Researcher: How does a nanobody grip a site where greasy side chains lie among charges of both signs? That is the problem posed by this bacterial DUF2203 family protein.

Target: MPRRHFTPKQANRTLPLVRRIAADILAAGDELRSLGETPPAESVQALRQRIRDLMDELESIGCSWRDWDFETGLVDFPARIDGRPVLLCWRSDEETITWYHTPEGGYAARRPIPADLL

Starting nanobody: QVQLQESGGGLVQAGGSLRLSCAASGSTFNVLKMGWYRQAPGKQRELVAAISKFGVTKYANSVKGRFTISRDNAANTVYLQMNSLKPEDTAVYYCNVVLRRDRGGDDDYWGQGTQVTVSS

Predicted complex (target, then binder):
Amino acid sequence: MPRRHFTPKQANRTLPLVRRIAADILAAGDELRSLGETPPAESVQALRQRIRDLMDELESIGCSWRDWDFETGLVDFPARIDGRPVLLCWRSDEETITWYHTPEGGYAARRPIPADLL
Amino acid sequence: QVQLQESGGGLVQAGGSLRLSCAASGSTFNVLKMGWYRQAPGKQRELVAAISKFGVTKYANSVKGRFTISRDNAANTVYLQMNSLKPEDTAVYYCNVVLRRDRGGDDDYWGQGTQVTVSS
Repeated sequence: MPRRHFTPKQANRTLPLVRRIAADILAAGDELRSLGETPPAESVQALRQRIRDLMDELESIGCSWRDWDFETGLVDFPARIDGRPVLLCWRSDEETITWYHTPEGGYAARRPIPADLL
Repeated sequence: QVQLQESGGGLVQAGGSLRLSCAASGSTFNVLKMGWYRQAPGKQRELVAAISKFGVTKYANSVKGRFTISRDNAANTVYLQMNSLKPEDTAVYYCNVVLRRDRGGDDDYWGQGTQVTVSS
């Protein structure tokens, strides 16, 4: 696992759920940043656990959270294009999933998904 | 420039434990993420565990419940406690550190790797 691969159409159909989870992760990240200099350990741990649970929920859907600052939602979906393993790439300010990259190239090397696959 | 000093690898019997550590030094302000990847012969490098500067963790499914990642932000050091080790955990383990650049983007730094061998 993950053994699930998405087509671009399948990933876009899943996006409404993924978007809600991403919004919750970003809200929890905002709460972490808003804590004072010496926050109660229990409050920090609760927020950490909430983010971890939400990231695990993304994994159970078959995708992965990539933004470790928790400021910009960045989610990768495993896929194949031309028989090669790639990651479909969605940033939370984008309306749909239209980009992909190789695992090695990362976000900076993302390319448009061929239109006939959307 | 960041330098990574890994330690803690070695040979251990199945069911045993090892603790890896990796200290980052040099230009280490703004370390976003620290973690461990591993690579067995003939396989691709895979994530084992990662931890953010806020203490949020992620684990590969194969190690959940057995491995624990922790981080000392003041010392810029990441630890991997590996319990209930299996022969399948045999690999070279690489420390990974991710820094945020001033003008955007992230820089990845990698250790030289430390061998973990789990005998049956």

Modeller: The target's helices offer L32, I51 and M55 amid arginines, while a loop holds acidic D69 between W68 and F70. Every structure and outcome here is computed, not measured. Numbering is sequential along each chain rather than by an antibody scheme, and residues are the binder's unless marked as target.

Researcher: The first trial is K33R+A50V+K53G+K58N. K33 in CDR1 and A50 and K58 in CDR2 touch target W68, while K53 and K58 form salt bridges with target D69 and E59, respectively. Can this variant out-bind the start?

Modeller: No, it is predicted to fall far short. No reliable pose emerges, so the damage cannot be traced to one mutation.

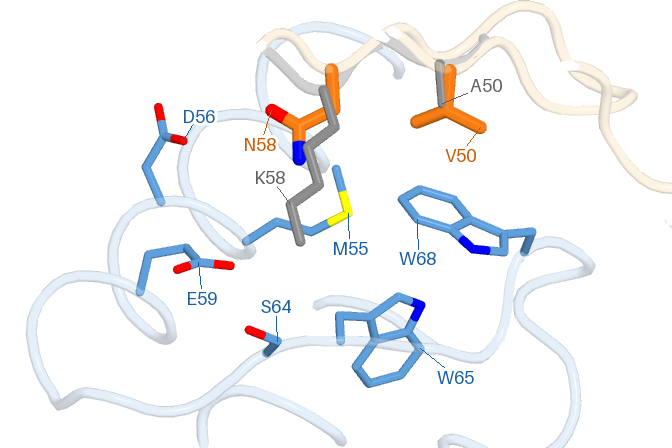
K58N and A50V near target E59 and W68, with old side chains gray, new ones orange and target residues blue. Only one of the repeated predictions is pictured each time, with dashes for its possible hydrogen bonds; the discussion ignores those that don't recur across predictions.

Researcher: Does A50G+I51L+G55R+R100V cost us any binding? A50 and, faintly, I51 touch target W68, G55 grazes target R48, and R100 in CDR3 pairs with target D69.

Modeller: Yes, predicted binding drops steeply, and the placement is uncertain. Removing a positive partner for target D69 may contribute.

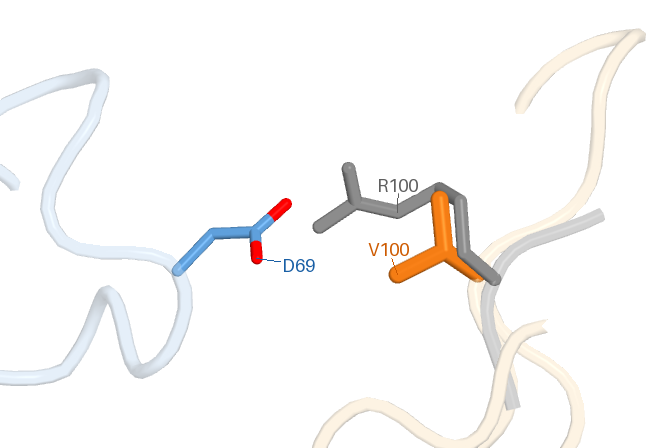
R100V beside target D69, overlaid on the earlier pose.

Researcher: R103 in CDR3 has no lasting target contact. Would R103E strengthen binding?

Modeller: No, modelled binding stays about the same. Glutamate finds no steady partner either, so the start remains the running best.

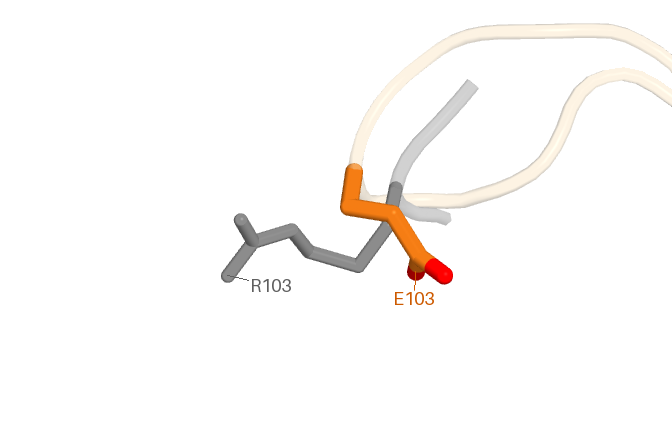
R103E, with no target residue close enough to draw.

Researcher: Does L32I+F54N+V56T improve complementarity? L32 in CDR1 meets target D69. In CDR2, F54 lies against target L32, R33 and F70, and V56 against target R48, I51 and F70.

Modeller: No, computed binding worsens greatly, without a dependable pose. Polar asparagine and threonine probably suit that greasy patch poorly.

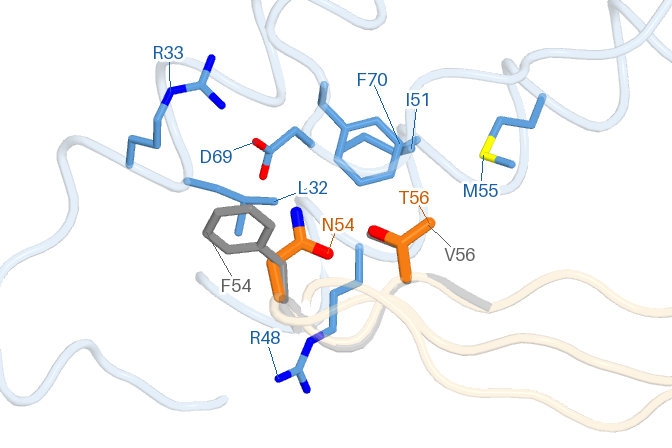
F54N and V56T overlaid on the earlier pose, near target L32, I51 and F70.

Researcher: F54 also makes a backbone hydrogen bond to target R48. Can F54L alone out-bind the running best?

Modeller: Yes, the prediction says it can, and F54L carries forward. Leucine keeps that bond and the same packing partners, though K53 loses its salt bridge to target D69. A smaller hydrophobic side chain may fit more comfortably.

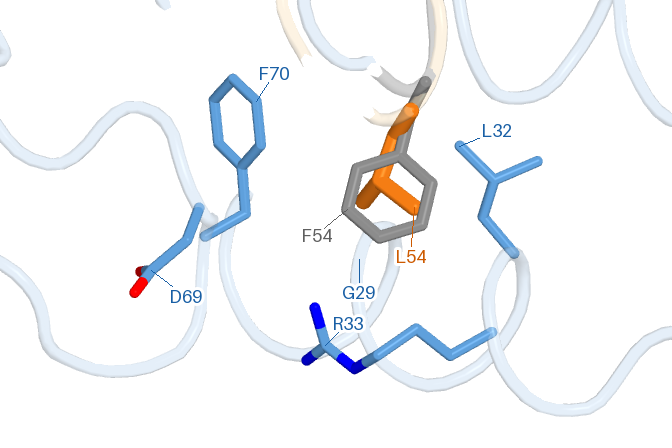
F54L among target L32, R33 and F70.

Researcher: Is there a cost to L32I+S52K+T57W+G105R? L32 touches target D69, S52 rests on target W68, T57 hydrogen-bonds to target R52, and G105 in CDR3 brushes target Y107.

Modeller: Yes, a large predicted loss. The new contacts are uncertain, but lysine and tryptophan may be too bulky for these CDR2 positions.

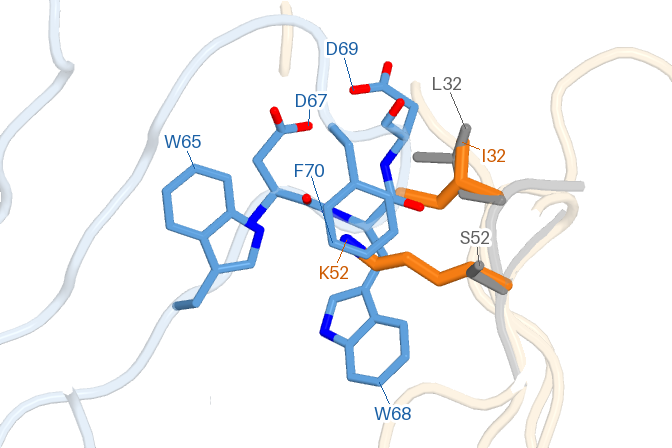
S52K and L32I overlaid on the earlier pose, near target W68, D69 and F70.

Researcher: Would binding strengthen with G55V+R100P+G104V? The glycines skim target R48 and Y107, respectively, and R100 now pairs with target D67 and D69.

Modeller: No, it is expected to weaken sharply, with no trustworthy pose. Proline cannot make those salt bridges and restricts the backbone, either of which could matter.

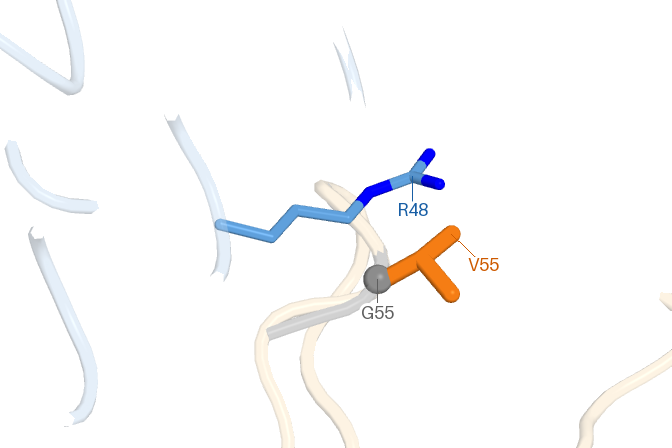
G55V beside target R48.

Researcher: R103 still lacks a steady partner. With L54 in place, does R103E improve the fit?

Modeller: No, predicted binding is essentially unchanged. Glutamate only grazes target Y107, presumably too lightly to matter, and is not kept.

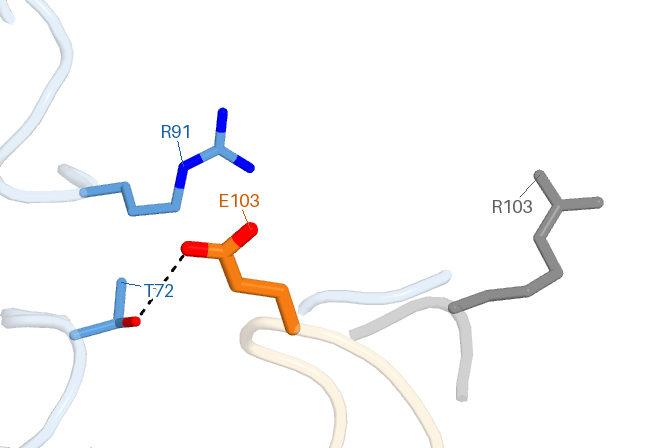
R103E near target T72 and R91, with the old binder overlaid on the new pose.

Researcher: Can G55K+G104S+G105T beat the running best? G55 lightly touches target R48, and the other two glycines target Y107.

Modeller: No, it roughly ties in the prediction and is set aside. K55 settles against target R48 and S104 against target Y107, while T105 holds no steady contact. Extra contact need not mean extra affinity.

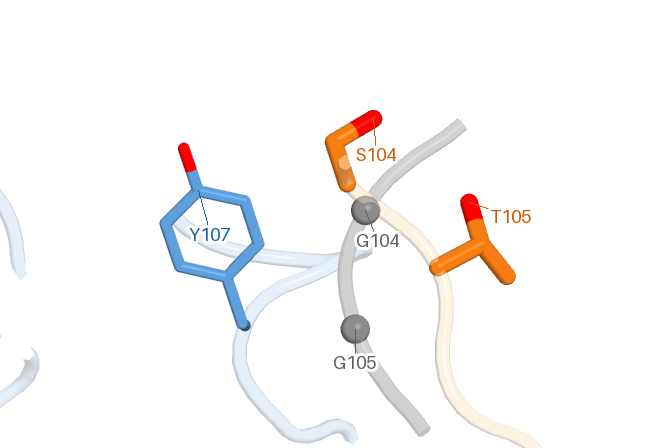
G104S and G105T beside target Y107.

Researcher: Do we lose binding with V56I+V98I+R100K+G105D? V56 sits against target R48, I51 and F70, and V98 in CDR3 has no stable contact. R100 bridges to target D67 and D69, and G105 skims target Y107.

Modeller: No, predicted binding rises, making this the running best. I56 keeps the same neighbours, K100 pairs with target D69 alone, D105 grazes target Y107 and A108, and I98 stays unengaged. T57 loses its hydrogen bond to target R52. Isoleucine's extra carbon may fill the greasy patch better, but no mutation is isolated.

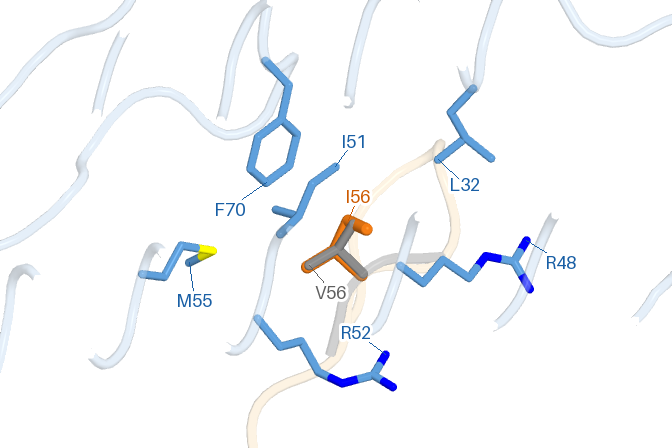
V56I among target R48, I51 and F70.

Researcher: Would K33L+L54M+T57K tighten binding? K33 leans on target W68, L54 on target L32 and F70, and T57 just reaches target R52.

Modeller: No, modelled binding is much weaker. L33 still meets target W68, M54 adds target G29, and K57 makes a backbone hydrogen bond to target R52, while K58 loses its salt bridge. Losing the charge at 33 might hurt, since cations interact favorably with aromatic rings.

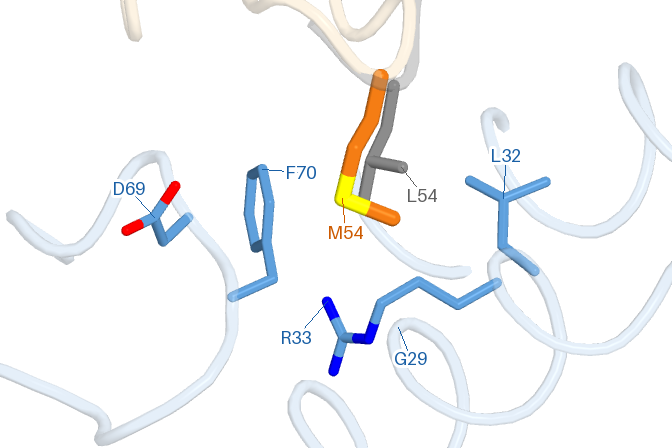
L54M near target G29, L32 and F70.

Researcher: Does K33Y+I51L+R103L+D106G make a better match? K33 contacts target W68, I51 grazes it, R103 brushes target Y107, and D106 has no regular partner.

Modeller: No, computed binding is far worse. Y33 stays on target W68 and L103 meets target T72, R91 and Y107, while L51 and G106 are unengaged. Position 33 again loses its charge, which is suggestive but not proof.

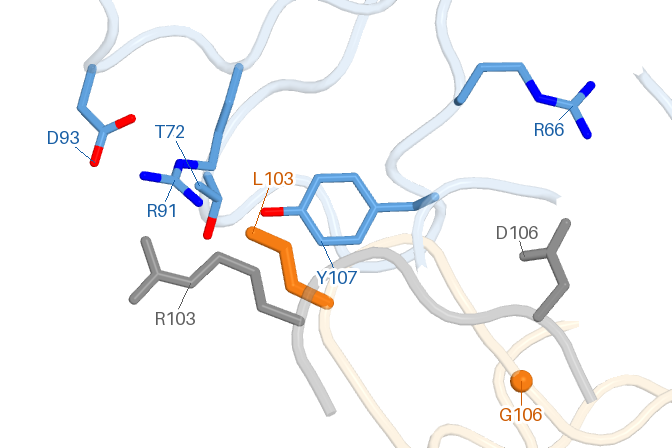
R103L and D106G near target T72, R91 and Y107.

Researcher: Can K33R+S52A+K58Q+G104P out-bind the running best? K33 and S52 touch target W68, K58 pairs with target E59, and G104 skims target Y107.

Modeller: Yes, it is predicted to, and all four carry forward. R33 lies on target W68, A52 on target F70, Q58 on target M55 and W68, and P104 on target Y107. Together, this packing may outweigh the lost salt bridge.

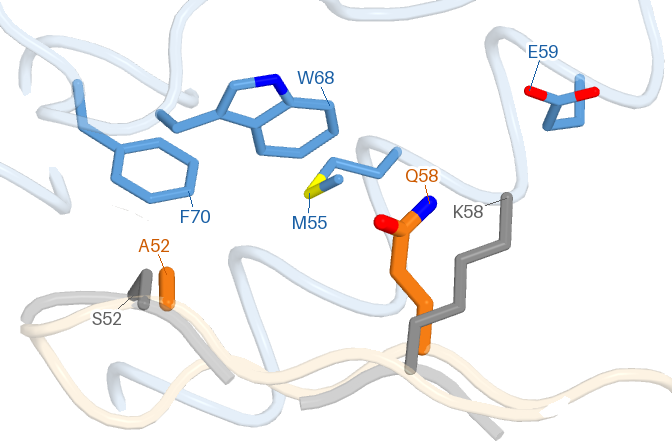
K58Q and S52A near target M55, E59, W68 and F70.

Researcher: Does L32R+T57I+D105Q+D106S cost anything? L32 touches target W68 and D69, T57 grazes target R52, D105 rests on target Y107 and A108, and D106 has no steady contact.

Modeller: Yes, predicted binding falls. R32 adds a salt bridge to target D69, Q105 keeps only target A108, and I57 and S106 change little in contact. Packing even grows elsewhere, so the contacts do not readily explain the loss.

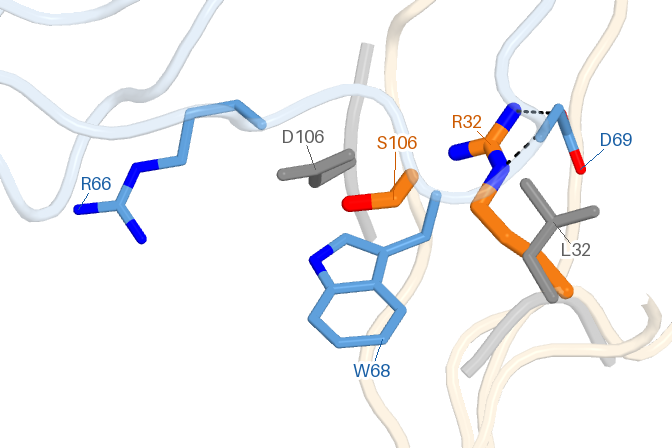
L32R and D106S near target R66, W68 and D69.

Researcher: Would the binder hold tighter with L54F+I56R+I98L+D105L? L54 and I56 cover the patch around target F70, I98 now touches target W68, and D105 meets target Y107 and A108.

Modeller: No, it is expected to bind far more weakly, with no convincing pose. Arginine at 56 would bring charge to a greasy spot beside target R48, a plausible cause.

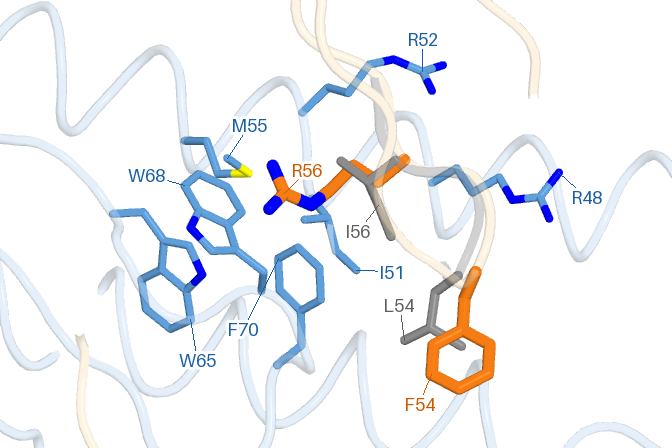
I56R and L54F overlaid on the earlier pose, near target R48, I51 and F70.

Researcher: Does G55L+L99I+R103E improve complementarity? G55 brushes target R48 and R52, while L99 and R103 in CDR3 lack steady contacts.

Modeller: Yes, modelled binding improves, and all three are kept. L55 rests against target R48, while I99 and E103 remain unengaged. K53 gains packing and a backbone-to-backbone hydrogen bond with target W68, though L54 leaves target R33. Leucine may suit the hydrocarbon stem of target R48, but lysine touched that residue too in a tied trial, so the credit is uncertain.

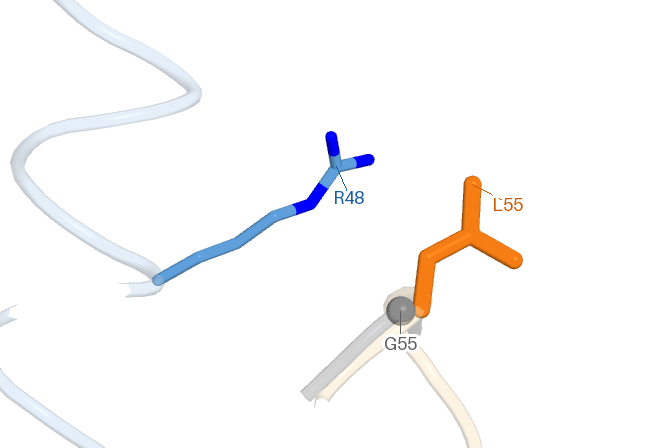
G55L beside target R48.

Researcher: Which design is best overall?

Modeller: That one, with a confidently modelled interface and far better predicted binding than the start. It carries K33R+S52A+F54L+G55L+V56I+K58Q+V98I+L99I+R100K+R103E+G104P+G105D.

Final sequence: QVQLQESGGGLVQAGGSLRLSCAASGSTFNVLRMGWYRQAPGKQRELVAAIAKLLITQYANSVKGRFTISRDNAANTVYLQMNSLKPEDTAVYYCNVIIKRDEPDDDDYWGQGTQVTVSS

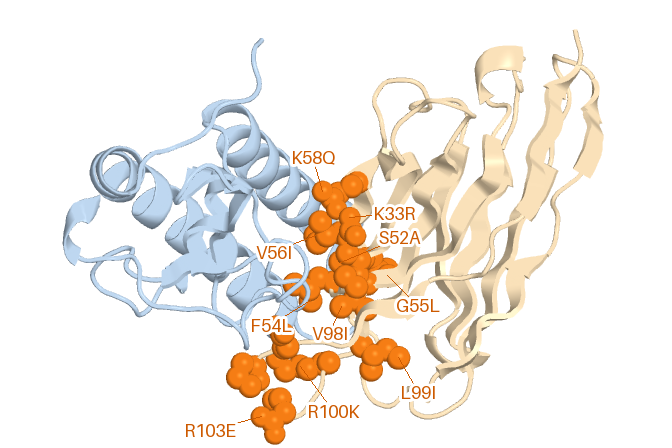
The final complex, with the target pale blue, the binder pale orange and side chains changed from the start as orange spheres.

Researcher: What does this target want from a binder?

Modeller: The predictions favor a CDR2 with aliphatic side chains: leucine at 54 against target G29, L32 and F70, leucine at 55 on target R48, and isoleucine at 56 against target R48, I51 and F70. Around target W68, they favor a small residue at 52, a cation at 33 and glutamine at 58, with backbone hydrogen bonds from 53 and 54 securing CDR2. In CDR3, they favor a positive charge at 100 for target D69, while D105 hydrogen-bonds to the backbone of target A108.

They disfavor designs with polar or charged residues at 54 or 56, bulk at 52, or no charge at 33 or 100. Most of these preferences are inferred from grouped mutations, and only F54L shows a predicted gain on its own.